Redesigning a nanobody against a Campylobacter concisus diguanylate cyclase

The target, diguanylate cyclase from Campylobacter concisus: MEEKEMAKNILNHDPLTGLLNRASMQQILNQKELYENRDFAIVMCDIDNFKKINDTYGHSAGDAVLKSLSGIFKSTFRDEDRVARFGGEEFLAVVTGIKKDAAVNVVERVRETLNKNIVEFENIKINATMTFGVVAHDGTGEFSLEKMIKQADELLYVGKRNGKNIVMSADYDPKG

The starting nanobody, numbered sequentially rather than by an antibody scheme: EVQLVESGGGLVQAGGSLRLSCVASGITLGDGFVAWYRQPPGNERDWVATIISSITVYADSVKGRFTVSRDNAKNTLYLQMNSLEPEDTATYYCWDDENEIWGQGTLVTVSS

All structures and binding changes here come from a computational model's assessment of predicted interfaces, not from measurements.

1. Problem: Is the Trp95Glu, Asp97Met variant predicted to bind more tightly than the starting design, our first reference? Solution: Yes, more tightly. Both substitutions lie in the binder's CDR3. Trp95 rests against target Arg161, whereas Glu95 forms a salt bridge to it. Met97 gives up Asp97's bridge to that arginine and its hydrogen bond to target Tyr157, instead packing against Arg161 and making a backbone hydrogen bond with it. The arginine thus gets both an acidic and a nonpolar partner, which may explain the gain. This variant becomes the reference.

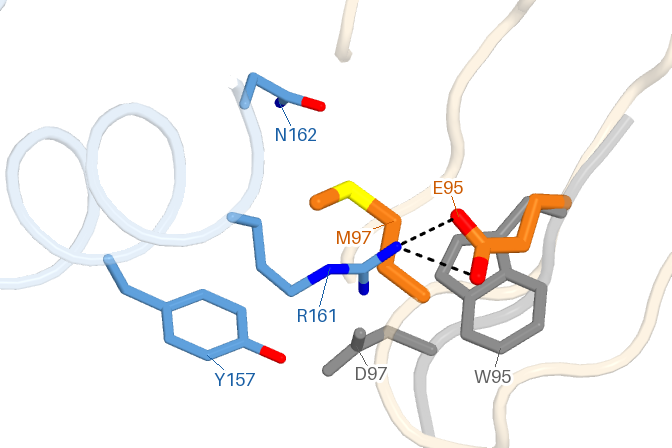
Trp95Glu and Asp97Met beside target Tyr157, Arg161 and Asn162, with old side chains gray, new ones orange and target residues blue. Here and below, any dashes link polar atoms that lie close in one sampled model; a bond that most other predictions lack is treated as absent in the text.

2. Problem: How does the Ser53Met, Glu95Asp variant fare against the reference? Solution: It fares far worse in the prediction. In CDR2, Ser53 only grazes target Asp173 and Gly176, while Glu95 holds the bridge to Arg161. The variant has no reliable pose, so we can only guess that methionine is too bulky or aspartate too short.

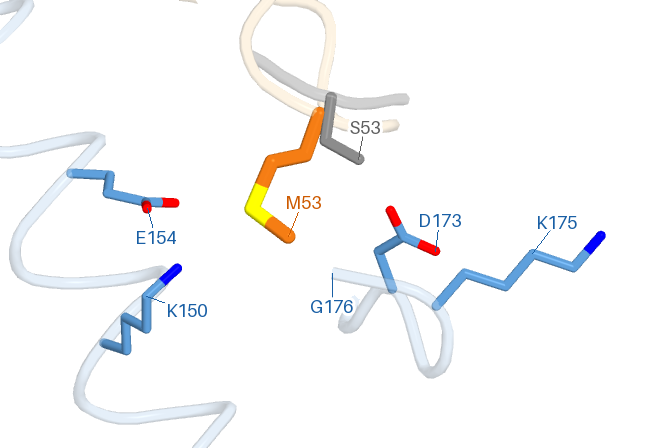
Ser53Met, laid onto the earlier design's pose, near target Glu154, Asp173 and Gly176.

3. Problem: Is complex formation favoured or disfavoured by Ser53Asn with Ile55Phe? Solution: Disfavoured, the model says. Asn53 brushes target Glu154 instead of Asp173 and Gly176. Also in CDR2, Phe55 keeps isoleucine's contacts with target Gln151 and Asp173 and adds Leu155 and Ala170. The extra packing brings no net benefit, and the contacts do not explain why.

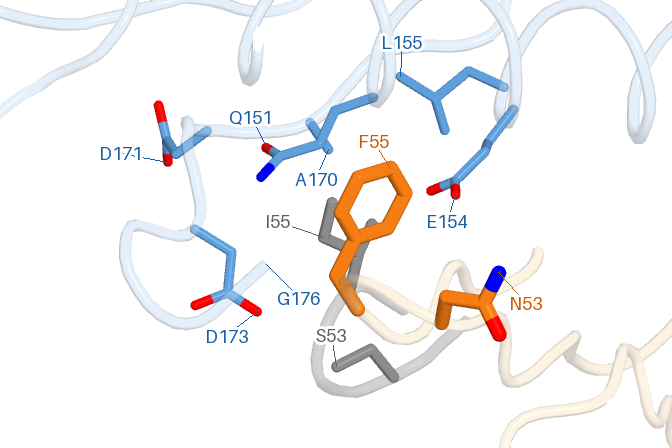
Ser53Asn and Ile55Phe with target Gln151, Glu154, Leu155, Ala170 and Asp173.

4. Problem: How should the Phe33Asp, Glu95Phe variant rank against the reference? Solution: Far below it in predicted binding. Phe33, in CDR1, lies against target Glu154, Tyr157 and Val158. No dependable pose emerges, but aspartate would bring negative charge to that partly acidic, partly hydrophobic patch, and Phe95 cannot form a salt bridge with Arg161. Either could be costly.

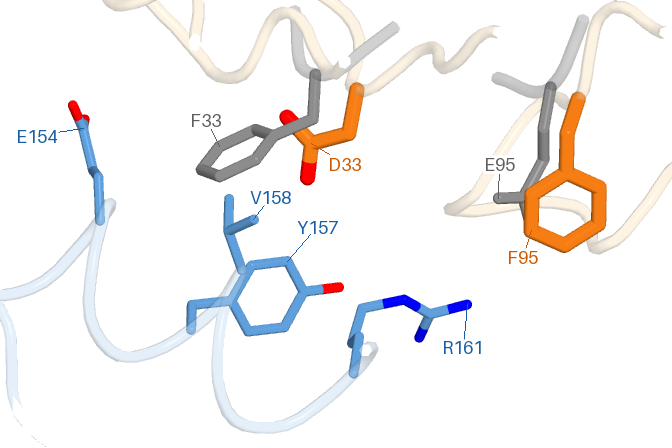
Phe33Asp and Glu95Phe with target Glu154, Tyr157, Val158 and Arg161.

5. Problem: Does the Ile55Thr, Glu95Asp variant bind more tightly than the reference? Solution: No, it is predicted to bind far less tightly. Ile55 packs against target Gln151 and Asp173, whereas the smaller Thr55 only skims Ala170 and Asp173. Asp95 keeps the negative charge but hardly reaches Arg161, and the salt bridge disappears. Length seems to matter as well as charge, though the two substitutions cannot be separated.

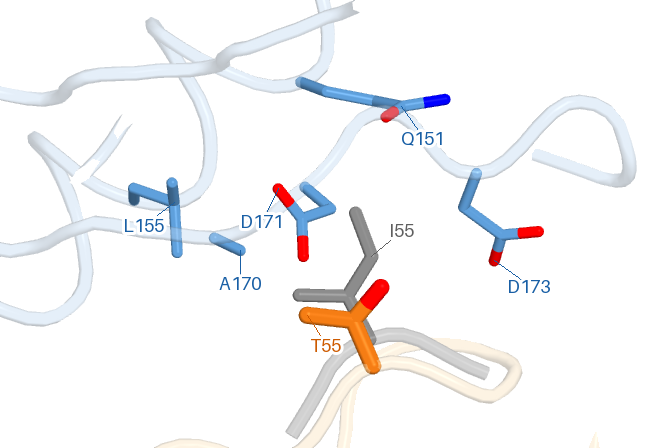
Ile55Thr with target Gln151, Leu155, Ala170 and Asp173.

6. Problem: How does Thr50Phe with Ser53Gln compare with the reference? Solution: It is predicted to fare much worse. Thr50, in CDR2, sits against target Val158, and Ser53 is at the margin of the interface. Both replacements are larger, so crowding is plausible, but the model cannot place this variant with confidence.

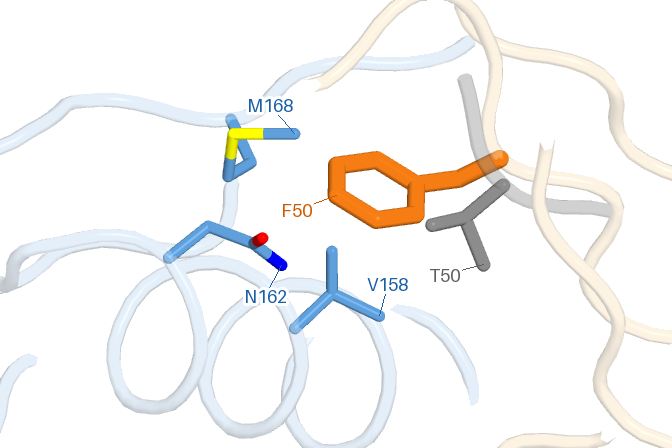
Thr50Phe with target Val158, Asn162 and Met168.

7. Problem: Do Phe33His and Ser54Asp favour or disfavour the complex? Solution: They strongly disfavour it in the model. Histidine puts a more polar ring where Phe33 meets target Tyr157 and Val158. In CDR2, Ser54 hydrogen-bonds to target Asp173, which an aspartate would probably repel. With no trustworthy pose, both explanations remain tentative.

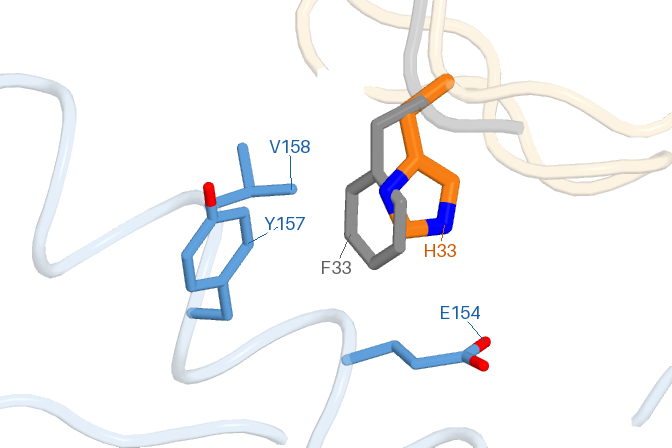
Phe33His with target Glu154, Tyr157 and Val158.

8. Problem: Where does the Phe33Arg, Met97Glu variant rank? Solution: Far below the reference, by prediction. Arg33 still touches target Tyr157 but loses Glu154 and Val158. Glu97 packs against target Arg161 and forms a salt bridge to it, while Met97's backbone hydrogen bond is gone. The added bridge does not rescue the pair, perhaps because these positions prefer nonpolar side chains.

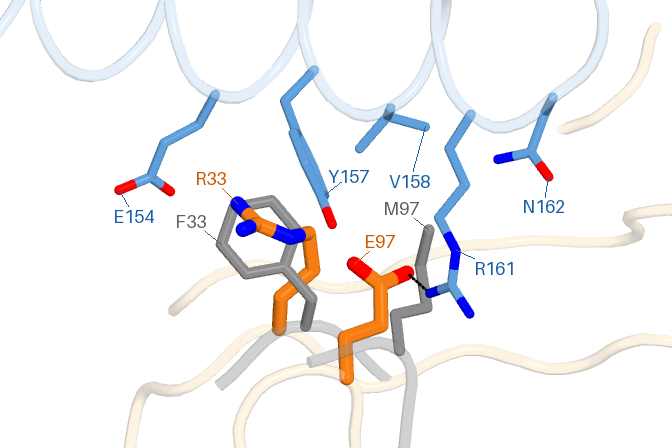
Phe33Arg and Met97Glu with target Glu154, Tyr157, Val158 and Arg161.

9. Problem: Is tighter binding expected from the Val34Leu, Ser54Arg variant than from the reference? Solution: Yes, the model expects it to bind more tightly. Position 34, in CDR1, has no consistent target contact before or after. Arg54 replaces serine's hydrogen bond to target Asp173 with a salt bridge and packs against Asp173 and Lys175, despite sharing the lysine's positive charge. The bridge is the likelier source of the gain, though Leu34 may help indirectly. Both substitutions enter the reference.

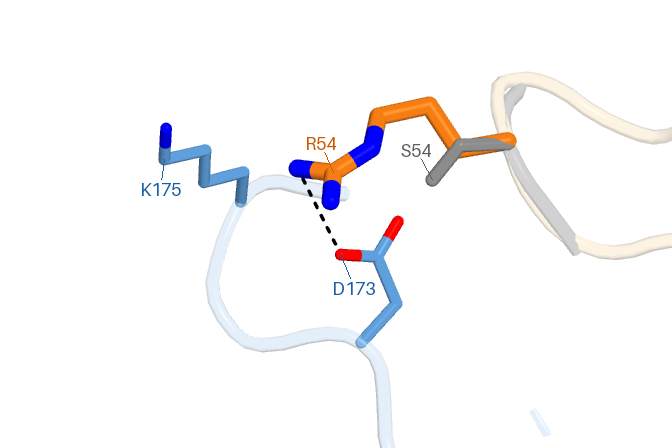
Ser54Arg with target Asp173 and Lys175.

10. Problem: How does the Arg54Ser, Glu95Trp variant fare against this new reference? Solution: Far worse, according to the model. Both positions revert to their starting residues. Ser54 hydrogen-bonds to target Asp173 and Trp95 leans on target Arg161, but neither salt bridge survives. Binder Met97 also shifts from Arg161 to Tyr157. Hydrogen bonds and packing appear to be poor replacements for these charge pairs.

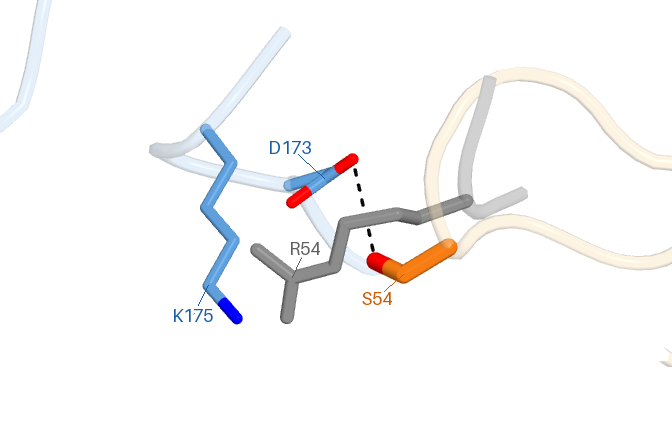
Arg54Ser with target Asp173 and Lys175.

11. Problem: Is complex formation helped or hindered by Phe33Leu with Met97Leu? Solution: Hindered, in the prediction. Leu33 keeps target Tyr157 but loses Glu154 and Val158, while Leu97 packs against Arg161 as methionine does. The binder's framework residue Tyr37 also loses a hydrogen bond to target Arg161 and its packing against Asn162. Branched leucine may fit position 97 less well than flexible methionine, but either substitution could be responsible.

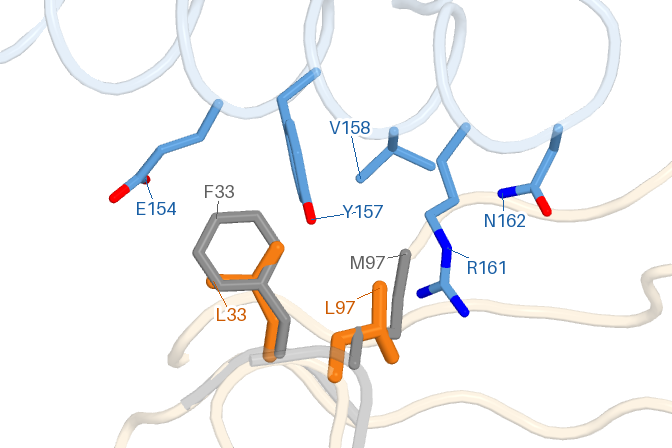
Phe33Leu and Met97Leu with target Glu154, Tyr157, Val158, Arg161 and Asn162.

12. Problem: How should the Arg54Ser, Met97Asp variant be placed relative to the reference? Solution: Below it in predicted binding. Ser54 trades the bridge to target Asp173 for a hydrogen bond. Asp97 regains its original contacts, hydrogen-bonding to and packing against target Tyr157 and bridging to Arg161. The drop is smaller than in variant 10, which also carries Ser54, suggesting that Glu95 matters more than Met97.

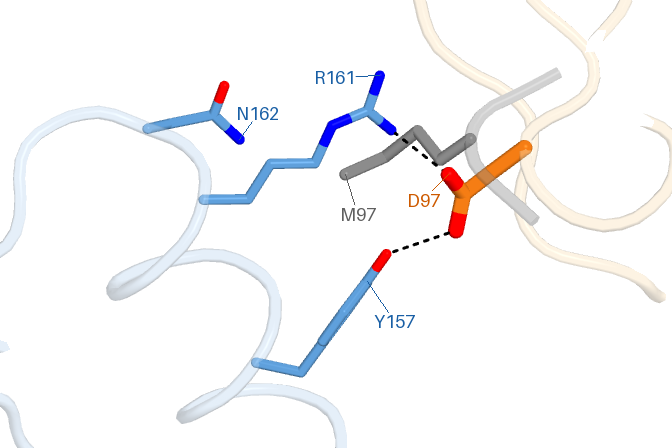
Met97Asp with target Tyr157, Arg161 and Asn162.

13. Problem: Does the Glu95Arg, Met97Gln variant hold the target more tightly than the reference does? Solution: No, its predicted binding is much weaker. Arg95 would present a positive charge to target Arg161 in place of the salt bridge, and Gln97 makes that arginine's packing partner more polar. Repulsion is a reasonable guess, though the model finds no convincing pose to confirm it.

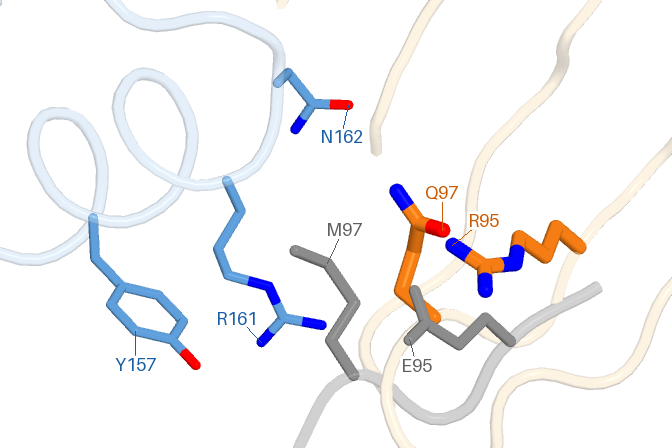
Glu95Arg and Met97Gln with target Tyr157, Arg161 and Asn162.

14. Problem: Briefly, how does Arg54Ser with Glu95Thr fare against the reference? Solution: It is computed to fare far worse. Ser54 again offers target Asp173 a hydrogen bond instead of a salt bridge. Short, neutral Thr95 makes no lasting target contact, and binder Tyr37 loses its hydrogen bond to Arg161. Comparison with the milder loss in variant 12 again points to Glu95.

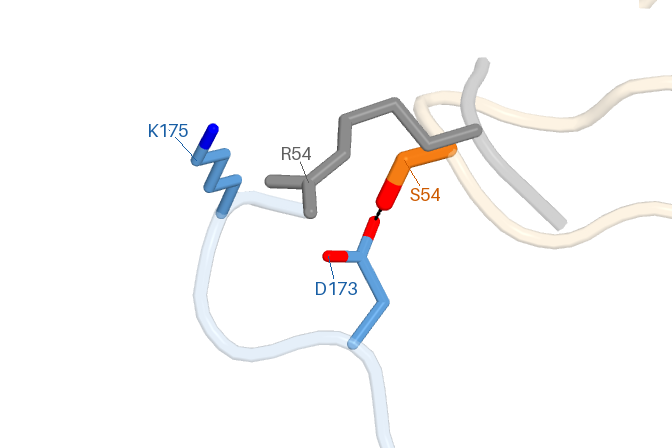
Arg54Ser beside target Asp173 and Lys175.

15. Problem: Is the complex favoured or disfavoured by Ile52Pro and Ser53Thr? Solution: Heavily disfavoured, the model predicts. Ile52, in CDR2, packs against target Glu154 and Val158, while Ser53 scarcely meets the target. Proline restricts the backbone and threonine adds a branch next door, which could distort the loop. The pose is too uncertain to say.

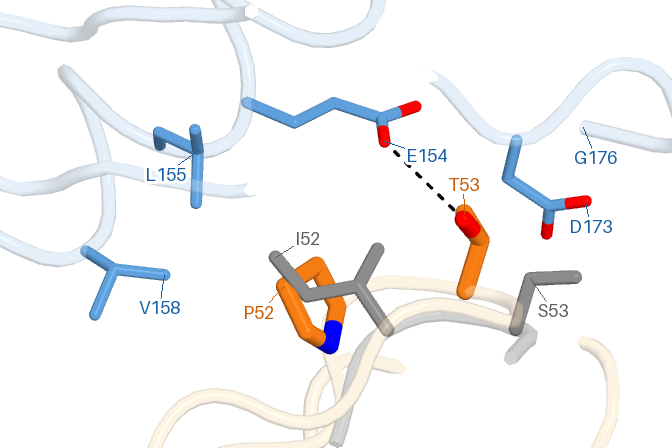
Ile52Pro and Ser53Thr with target Glu154, Val158, Asp173 and Gly176.

16. Problem: How should the Phe33Leu, Ser53Gly variant rank against the reference? Solution: Above it in predicted binding. Leu33 again keeps only target Tyr157, and Gly53 just brushes Asp173. Its CDR2 neighbours gain contacts: Ile52 reaches target Leu155, Arg54 adds a backbone hydrogen bond to Asp173, and Ile55 meets Ala170. Glycine may let the loop settle closer, although neither substitution is tested alone. Since Leu33 appears here and in variant 11, its effect may depend on its partner. Both substitutions are kept.

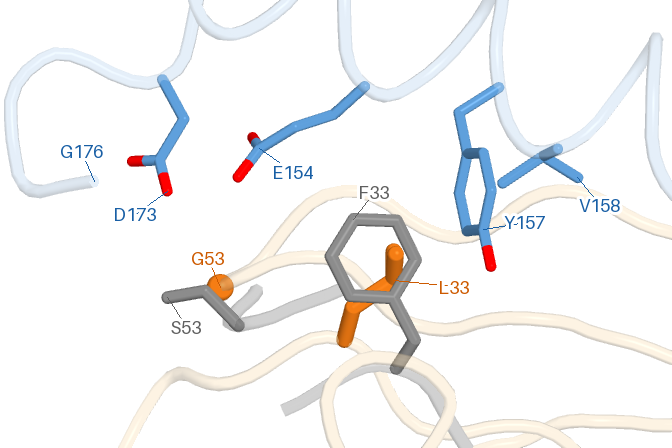
Phe33Leu and Ser53Gly with target Glu154, Tyr157, Val158, Asp173 and Gly176.

Variant 16 is the best design overall, with a confidently modelled interface and predicted binding far better than the start. It carries Phe33Leu, Val34Leu, Ser53Gly, Ser54Arg, Trp95Glu and Asp97Met.

Its sequence: EVQLVESGGGLVQAGGSLRLSCVASGITLGDGLLAWYRQPPGNERDWVATIIGRITVYADSVKGRFTVSRDNAKNTLYLQMNSLEPEDTATYYCEDMENEIWGQGTLVTVSS

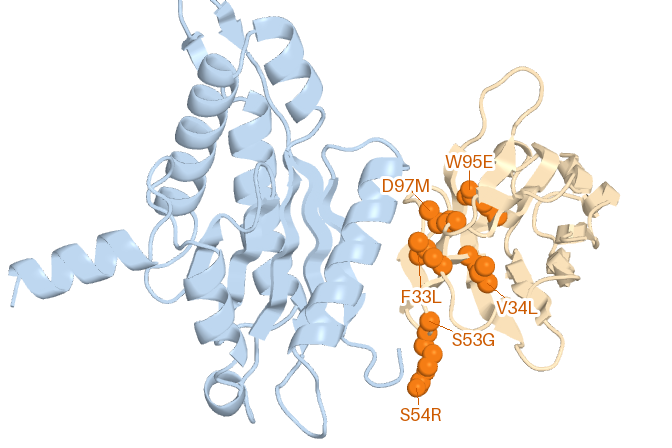
The final complex, with the target pale blue, the binder pale orange and side chains that differ from the start as orange spheres.

So what does this target want from a binder? The predictions favour a hydrophobic contact surface with two charged anchors: glutamate at binder position 95 for target Arg161, and arginine at 54 for target Asp173. Glu95 has the strongest support, since every variant replacing it is predicted to be far worse, even with aspartate.

Around the anchors, the favoured design has Met97 against target Tyr157, Val158 and Arg161, and leucine at 33 against Tyr157, where phenylalanine also serves. Binder Thr50, Ile52 and Ile55 cover target Val158, Glu154 and Leu155, and Gln151 and Ala170, respectively. The unchanged framework contributes too, with Tyr37 hydrogen-bonding to target Asn162 and Trp47 packing against Val158, Asn162 and Met168. Position 53 seems best kept very small.

The predictions discourage polar or charged residues at binder positions 33 and 97, anything larger than serine at 53, a bulky ring at 50, proline at 52, and charges at 54 or 95 that match their target partners. Because every variant changes two residues at once, these are leanings rather than isolated effects.